# Redesigning a minibinder for PTS sorbitol transporter subunit IIA

The starting design is a 70-residue helical minibinder that lays its second and third helices against PTS sorbitol transporter subunit IIA from an unclassified Lactobacillus.

Starting binder: FNEVIEILSKKNFGSKVELLVYLQQVIVEVAEEKGLDLTPEERLGIAMELFPIGVEIFNPKKAAEEAANN

Target: MEFKTKITRIGSDALKAEDQMIVLFGTAVTDEIAEVSLGQEFIDPSTQKKFTIEAGDSILIGSKKYLVNYVGRMTQENMRSIGHVNLIFNTTDNHLASAVYLDGEMDPADISLGTIITYAKS

The two are predicted to dock like this:
Amino acid sequence: MEFKTKITRIGSDALKAEDQMIVLFGTAVTDEIAEVSLGQEFIDPSTQKKFTIEAGDSILIGSKKYLVNYVGRMTQENMRSIGHVNLIFNTTDNHLASAVYLDGEMDPADISLGTIITYAKS
Amino acid sequence: FNEVIEILSKKNFGSKVELLVYLQQVIVEVAEEKGLDLTPEERLGIAMELFPIGVEIFNPKKAAEEAANN
Repeated sequence: MEFKTKITRIGSDALKAEDQMIVLFGTAVTDEIAEVSLGQEFIDPSTQKKFTIEAGDSILIGSKKYLVNYVGRMTQENMRSIGHVNLIFNTTDNHLASAVYLDGEMDPADISLGTIITYAKS
Repeated sequence: FNEVIEILSKKNFGSKVELLVYLQQVIVEVAEEKGLDLTPEERLGIAMELFPIGVEIFNPKKAAEEAANN
């Protein structure tokens, strides 16, 4: 079973190549947090509460595929509840509880309003 | 809240995105230390309250460090 979201909001400071991190929320946030994060909505809302993710899965940002190296222990609950995940690129340092660690570099040019993110089982 | 702000004040961040990511982690760690089982909504609520405070600490501290380096 795979899960798909659509980018609905992009904060003015949310996509900087030097950060190699993306913060996603599927719920309303304050303006301060919105400025540094992205909004996402599940394409099929009925699947949100069934969301799963494990190391070895893949995340596609548009057509660009990333291997999931590590999944923080709170990630599934965060996604199921508020659509929240922190995507951390090109590092294995620090295993944050709310993050997913991806193999490869983030390119801000790959992400626009309407970009589909696919969370795919291995 | 005060423990979270104190922990944040000891750390330098390269960006507001990094600050937000770390703030969430500190909230998780403080809640665990206190034996609190917070929901994702509750953790987000705390982050929304504390993030502006963290930004103020981050900005003055970063600016002071840059001035000292010049």

On helix 2, binder Val17, Leu20 and Val21 cover a nonpolar surface that includes target Met21, Val23, Ile33 and Val36, while binder Gln24 and Gln25 supply hydrogen bonds. On helix 3, binder Pro40 and Arg43 meet the target helix carrying Glu77, and binder Leu44, Met48 and Phe51 lie across target Phe25, Val29 and Ile33. All structures and binding effects here are computed estimates, and none has been tested by experiment.

## Val17Lys and Thr39Asp

What happens with Val17Lys in helix 2 and Thr39Asp in the loop after it? Predicted binding is about the same, and neither is kept.

Binder Val17 rests against target Asp19, Met21 and Val36. The longer, charged lysine forms a salt bridge with target Asp19 and hydrogen bonds to the backbone of target Ala14 and Met21. But binder Ser15 loses its bond to that same aspartate, and binder Lys16 and Leu20 give up some packing, so gains and losses may cancel. Binder Asp39 only grazes target Glu77.

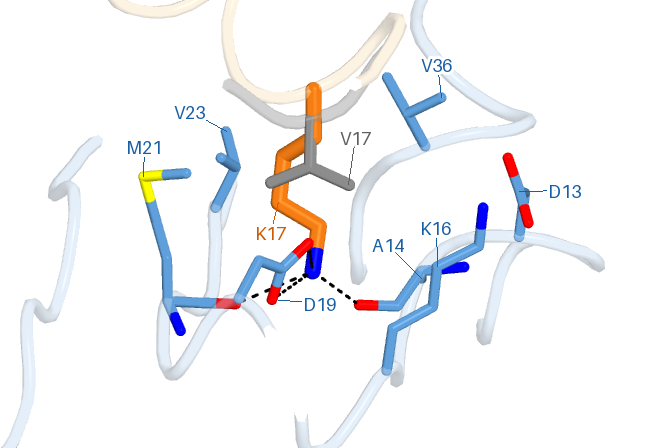
Val17Lys beside target Ala14, Asp19, Met21 and Val36, with the old side chain gray, the new one orange and target residues blue. Dashes in these pictures mark polar contacts in a single prediction; the description keeps to bonds found in a majority of the models.

## Pro60Glu

Does Pro60Glu, in helix 3, make a difference? It is computed to be favorable, and this mutant becomes the best design so far.

Neither side chain stays in touch with the target, so contacts do not explain the gain. Proline lacks the backbone NH that a helix uses for hydrogen bonding, and replacing it may steady helix 3.

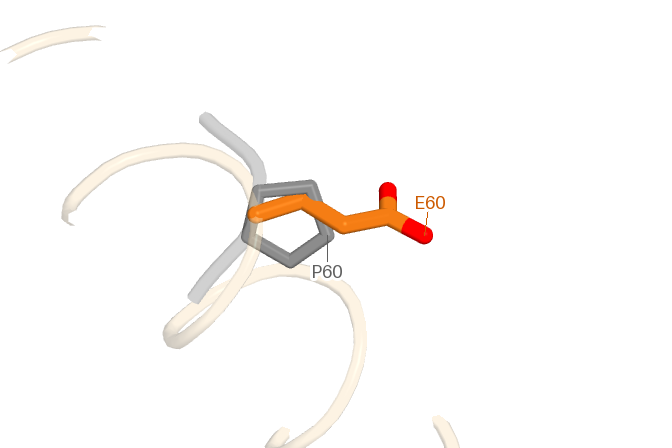
Pro60Glu, with no target residue near enough to draw.

## Gln24Asp

How does Gln24Asp fare, putting a shorter, acidic side chain in helix 2? The modelled interface is about as good as before, so glutamine stays.

Binder Gln24 hydrogen bonds to target His84 and Asn86. Aspartate holds on to the asparagine and trades the histidine for target Ser98, apparently an even exchange, although binder Arg43 also loses its salt bridge to target Glu77.

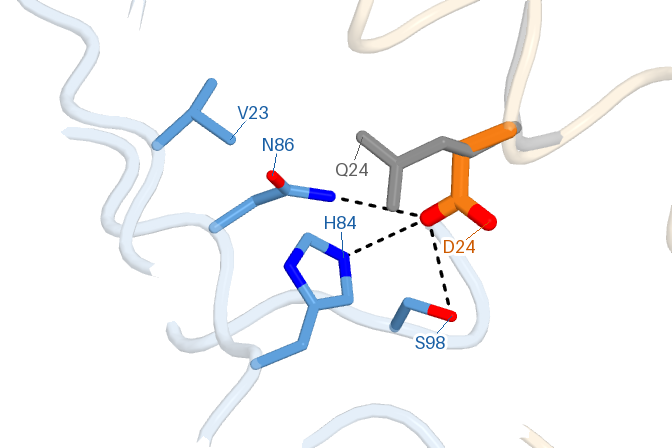
Gln24Asp with target His84, Asn86 and Ser98.

## Leu20Lys

What does Leu20Lys do in the same helix? The mutant is expected to be a weaker binder and is dropped.

Binder Leu20 sits among target Val23, Ile33 and Val36. Lysine reaches these and target Phe25 too, but none can compensate its charge, and burying that charge is the likely cost. Binder Gln24 also loses its hydrogen bonds to target His84 and Asn86.

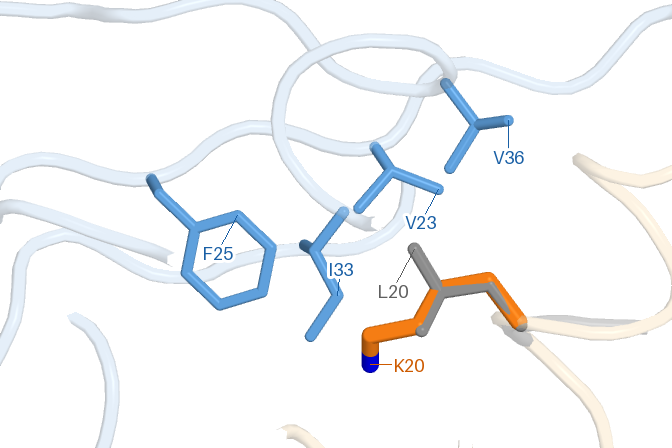
Leu20Lys among target Val23, Phe25, Ile33 and Val36.

## Leu20Met, Pro40Asp, Leu44Met and Pro52Tyr

What if Leu20Met comes with Pro40Asp, Leu44Met and Pro52Tyr in helix 3? The modelled interface deteriorates sharply, and all are discarded.

Binder Pro40 nestles against target Glu77, Asn78, Ser81 and Ile82. Aspartate adds hydrogen bonds to target Ser81 and the Asn78 backbone, but brings a negative charge close to target Glu77. Binder Arg43 also loses its links to target Glu77 and Asn78.

The methionines shift the packing: binder Met20 exchanges target Val23 for Phe25, and binder Met44 exchanges target Val29 for His84. Binder Tyr52 leans on target Glu32, as proline does. Charge repulsion is a plausible cause, but no substitution can be singled out.

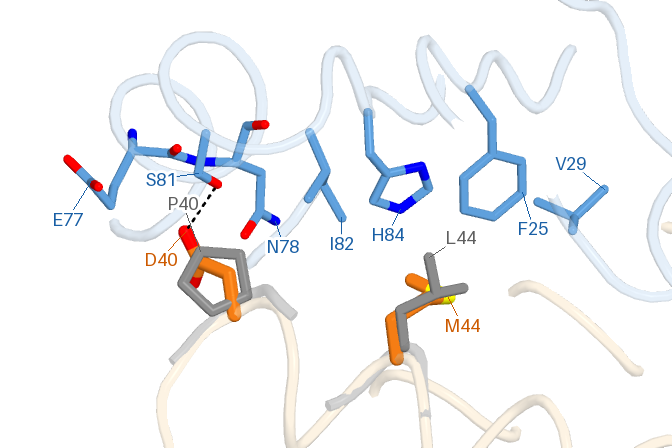
Pro40Asp and Leu44Met with target Phe25, Val29, Glu77, Asn78, Ser81, Ile82 and His84.

## Ala68Glu

Does Ala68Glu matter, near the end of helix 3? It is computed to be roughly neutral and is not carried forward.

Neither alanine nor glutamate engages the target here. Both suit a helix, so the exchange probably changes little in the binder itself.

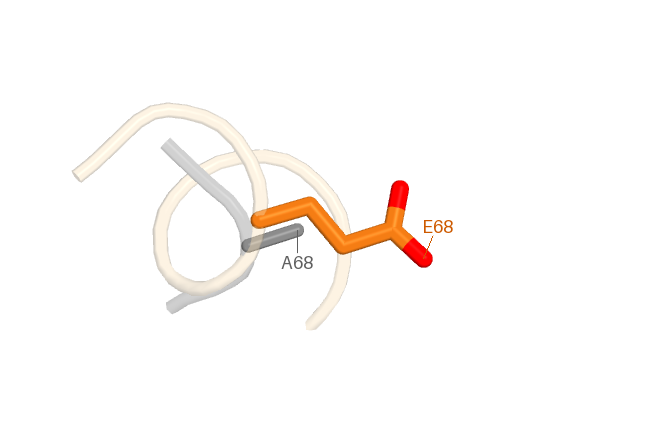
Ala68Glu, with no target residue within drawing distance.

## Lys16Phe and Val17His

What comes of adding rings early in helix 2, through Lys16Phe and Val17His? The pair is computed to be unfavorable and is set aside.

Binder Lys16 lies against target Val36, which phenylalanine only brushes. Binder His17 hydrogen bonds to target Asp19 and the backbone of target Ala14 and Val36. Meanwhile, binder Ser15 loses its bond to target Asp19, and binder Val21 trades target Met21 for Leu96. The new bonds may not repay this disturbance, though either substitution could be responsible.

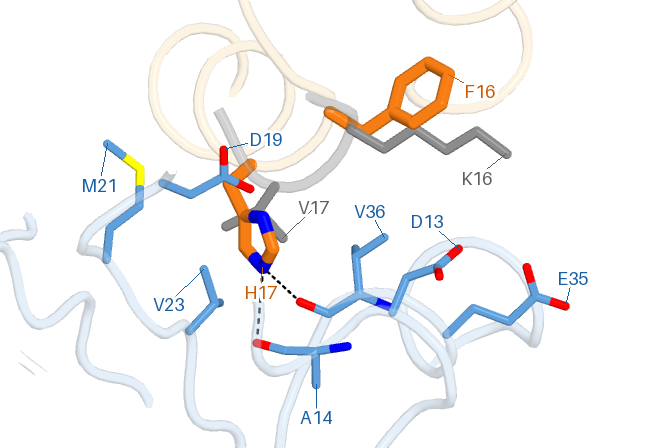
Lys16Phe and Val17His with target Ala14, Asp19, Met21 and Val36.

## Gly54Leu

And Gly54Leu, which gives a helix 3 position a side chain? The modelled interface improves, making this the best design so far, with Glu60 retained.

Binder position 54 has no lasting contact with the target in either form. Leucine favors a helix much more than flexible glycine does, so it may firm up the fold. Elsewhere, binder Lys16 leaves target Val36 and forms salt bridges with target Asp13 and Glu35, an indirect change that could also contribute.

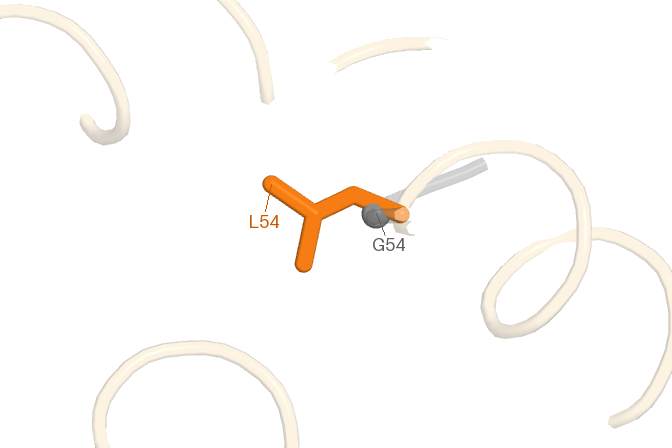
Gly54Leu, with no target residue close enough to show.

## Leu20Phe

How does an aromatic ring do in helix 2, as Leu20Phe? Expected binding hardly changes, and leucine stays.

Phenylalanine keeps the contacts with target Val23, Ile33 and Val36 and extends to target Phe25. Binder Tyr22 swaps its contact with target Leu96 for a hydrogen bond to target Asn94. Compared with the lysine result, this suggests that the patch accepts extra bulk more readily than charge.

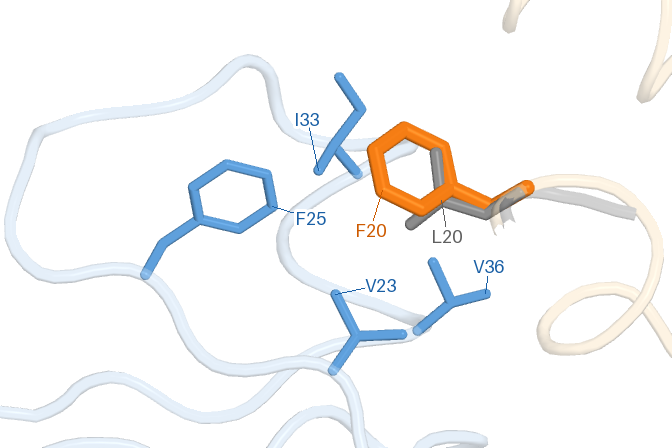
Leu20Phe among target Val23, Phe25, Ile33 and Val36.

## Lys16Arg, Gln24Ser, Glu41Gln and Pro52Asn

What follows from Lys16Arg and Gln24Ser in helix 2, together with Glu41Gln and Pro52Asn in helix 3? A weaker binder is expected, so none is kept.

Binder Arg16 preserves the salt bridges to target Asp13 and Glu35 and also touches target Val36. The short binder Ser24 bonds to target Asn86 but no longer to His84. Binder Gln41 settles against target Ile82, and binder Asn52 adds a hydrogen bond to target Glu32. With gains alongside the loss, the contacts offer no clear explanation.

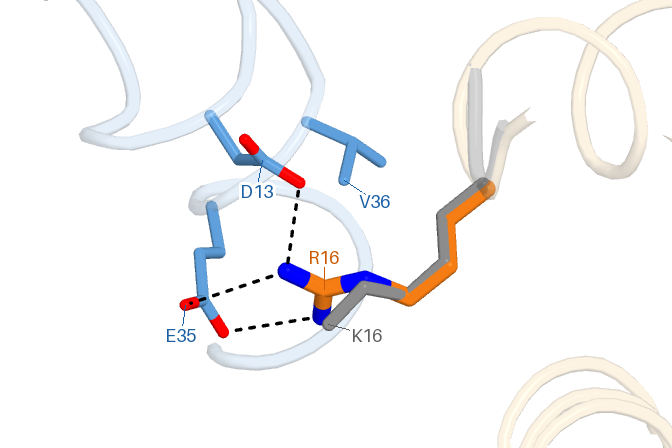
Lys16Arg with target Asp13, Glu35 and Val36.

## Glu32His and Phe51Leu

How does the binder respond to Glu32His in helix 2 and Phe51Leu in helix 3? Its modelled interface deteriorates, and the original residues remain.

Binder Glu32 forms a salt bridge with target Arg73, which histidine does not maintain. Binder Phe51 spans the target's Glu32, Ile33 and Val36, whereas the smaller leucine misses the valine. Binder Lys16 picks up target Val36 but loses its bridge to target Glu35. Lost charge pairing and reduced nonpolar cover could each matter, and this mutant cannot separate them.

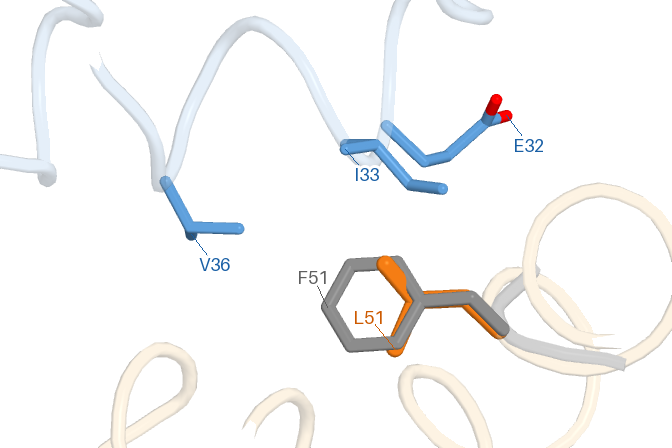
Phe51Leu with target Glu32, Ile33 and Val36.

## Leu20Phe, Gln24Asp, Met48Gln and Phe58Tyr

What happens when Leu20Phe and Gln24Asp return alongside Met48Gln and Phe58Tyr in helix 3? The mutant is expected to be a stronger binder, and all four enter the best design so far.

Binder Phe20 again reaches target Phe25, and binder Asp24 now bonds to target His84 and Asn86. Binder Gln48 gives up methionine's contact with target Val29, stays against target Thr30 and Ile33, and hydrogen bonds to the threonine's backbone. Binder position 58 remains off the interface. Elsewhere, binder Val17 gains target Ala14, and binder Tyr22 again trades target Leu96 for Asn94.

Leu20Phe and Gln24Asp are each about neutral alone, which makes the new backbone bond an appealing explanation. Still, the gain belongs to the combination.

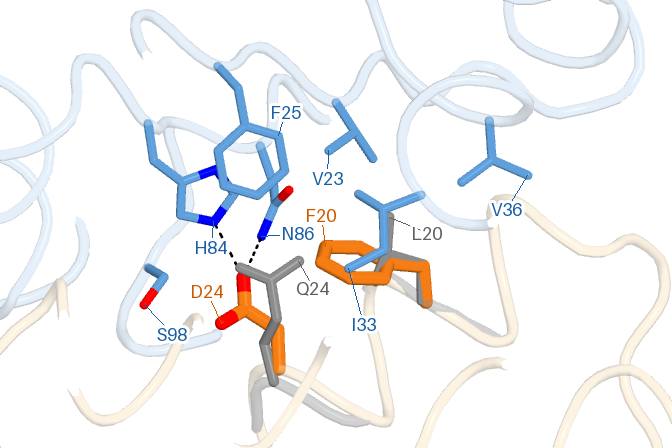
Leu20Phe and Gln24Asp with target Val23, Phe25, Ile33, Val36, His84 and Asn86.

## Gln25Leu

What is the effect of Gln25Leu, exchanging an amide for a hydrocarbon in helix 2? It is computed to be strongly unfavorable, and glutamine is retained.

Both side chains lie against target Leu96, but only glutamine can hydrogen bond to the backbone of target Ala97. The bond from binder Tyr22 to target Asn94 disappears too. Leucine may cover a polar backbone group while leaving it without a partner, which would help explain so large a predicted loss from one substitution.

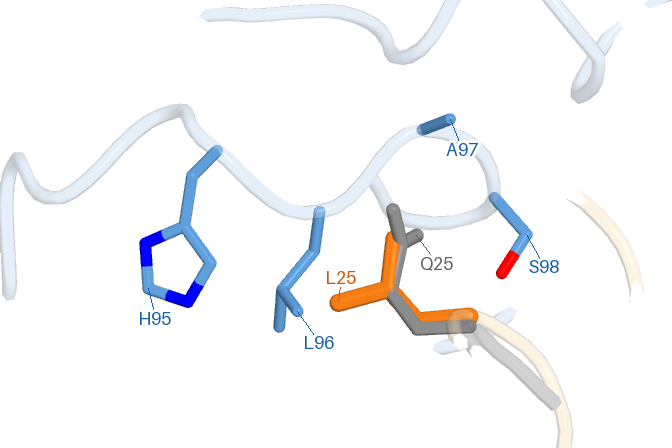
Gln25Leu with target His95, Leu96, Ala97 and Ser98.

## Asn2Lys and Lys11Met

Do Asn2Lys in helix 1 and Lys11Met in the following loop change anything? Together they are computed to be favorable, and both join the best design so far.

Neither position makes a persistent contact with the target, before or after. An effect on the binder's fold or charge distribution is possible, but the contacts leave the result unexplained.

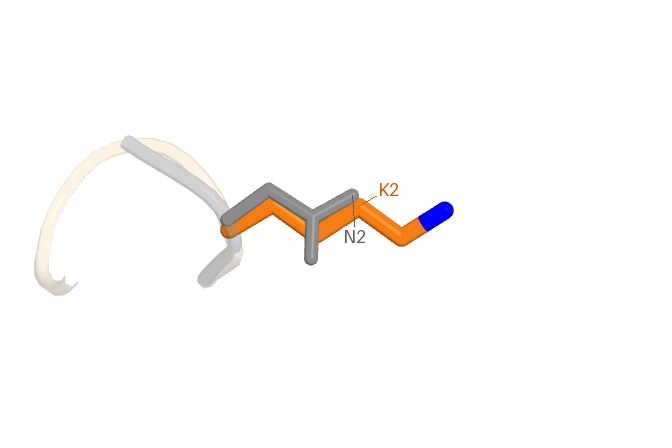
Asn2Lys, with no target residue near enough to appear.

## Asp24Ala

What if Asp24Ala trims this helix 2 side chain to a methyl group? Predicted binding stays about level, and the substitution is not adopted.

The hydrogen bonds to target His84 and Asn86 vanish, leaving a glancing contact with the asparagine. Perhaps those bonds only just repay the cost of taking aspartate out of water. This also cautions against blaming serine for the earlier decline in the mutant containing Gln24Ser.

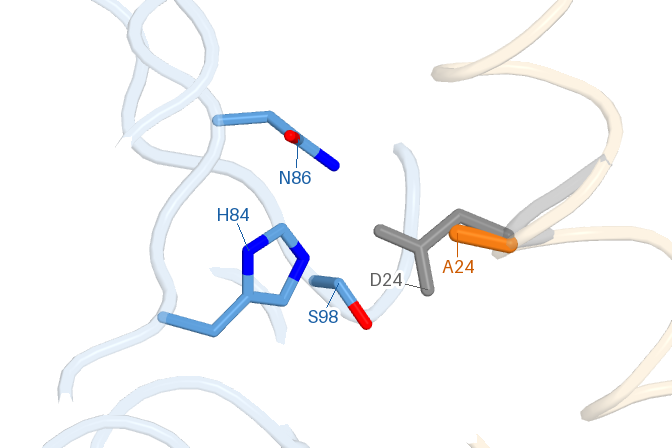
Asp24Ala with target His84, Asn86 and Ser98.

## Asp24Glu

And if Asp24Glu lengthens it instead? The modelled interface is essentially no better or worse, so aspartate remains.

Glutamate keeps the bonds to target His84 and Asn86, and binder Arg43 gains contact with target Met74. Judging from the single substitutions, binder position 24 seems tolerant of both size and charge.

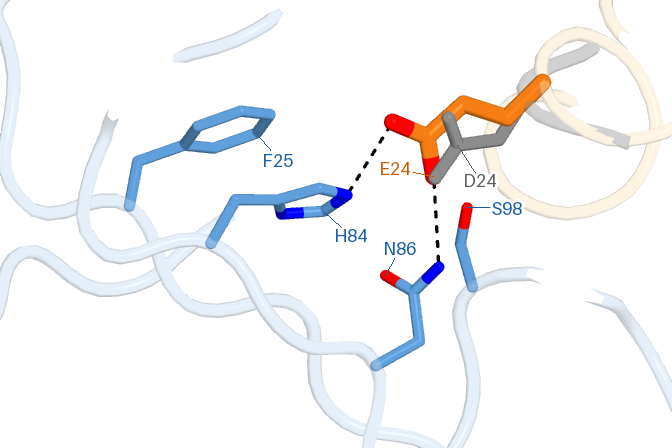
Asp24Glu with target Phe25, His84, Asn86 and Ser98.

## Arg43Leu

What does Arg43Leu do by removing a charge from helix 3? The computed effect is about neutral, and arginine stays.

Binder Arg43 forms a salt bridge with target Glu77 and a hydrogen bond with target Asn78. Leucine loses these and only skims target Met74. Competition from water may leave those polar links worth little overall.

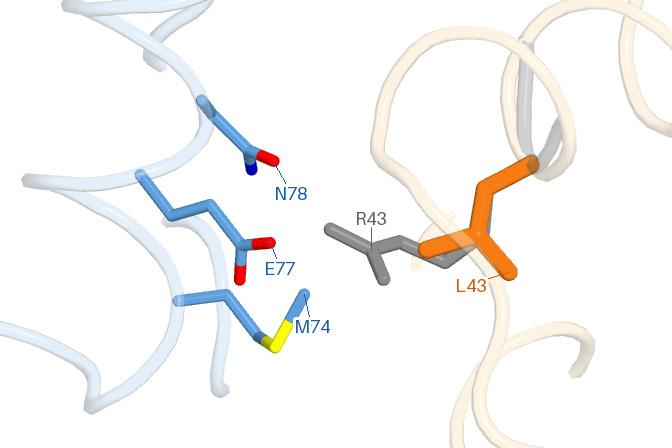
Arg43Leu with target Met74, Glu77 and Asn78.

## The final design and what the target wants

The best design overall carries Asn2Lys, Lys11Met, Leu20Phe, Gln24Asp, Met48Gln, Gly54Leu, Phe58Tyr and Pro60Glu. It is expected to be a much stronger binder than the starting design, and its interface is predicted with confidence.

Final binder: FKEVIEILSKMNFGSKVELFVYLDQVIVEVAEEKGLDLTPEERLGIAQELFPILVEIYNEKKAAEEAANN

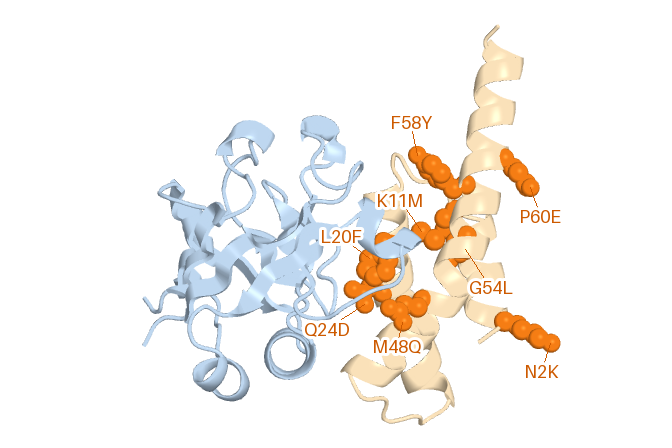
The final complex, with the target pale blue, the binder pale orange and side chains that differ from the start as orange spheres.

The predictions favor nonpolar cover over target Met21, Val23, Phe25, Val29, Ile33 and Val36, supplied by binder Val17, Val21, Leu44, Phe51 and either leucine or phenylalanine at position 20. The clearest polar preference is for binder Gln25, bonded to the backbone of target Ala97. The best design also pairs binder Lys16 with target Asp13 and Glu35, binder Glu32 with target Arg73, and binder Gln48 with the backbone of target Thr30, although none of these positions is tested alone. Binder positions 24 and 43 are more forgiving than their bonds suggest.

Away from the target, the predictions favor helix-forming residues over glycine at binder position 54 and proline at 60, along with Lys2 and Met11 as a pair. They disfavor lysine at binder position 20 and, especially, leucine at 25. Less certainly, because the evidence comes from combined substitutions, they argue against an acid at binder position 40 beside target Glu77, rings at binder positions 16 and 17, and shrinking binder Phe51 while removing the charge of binder Glu32.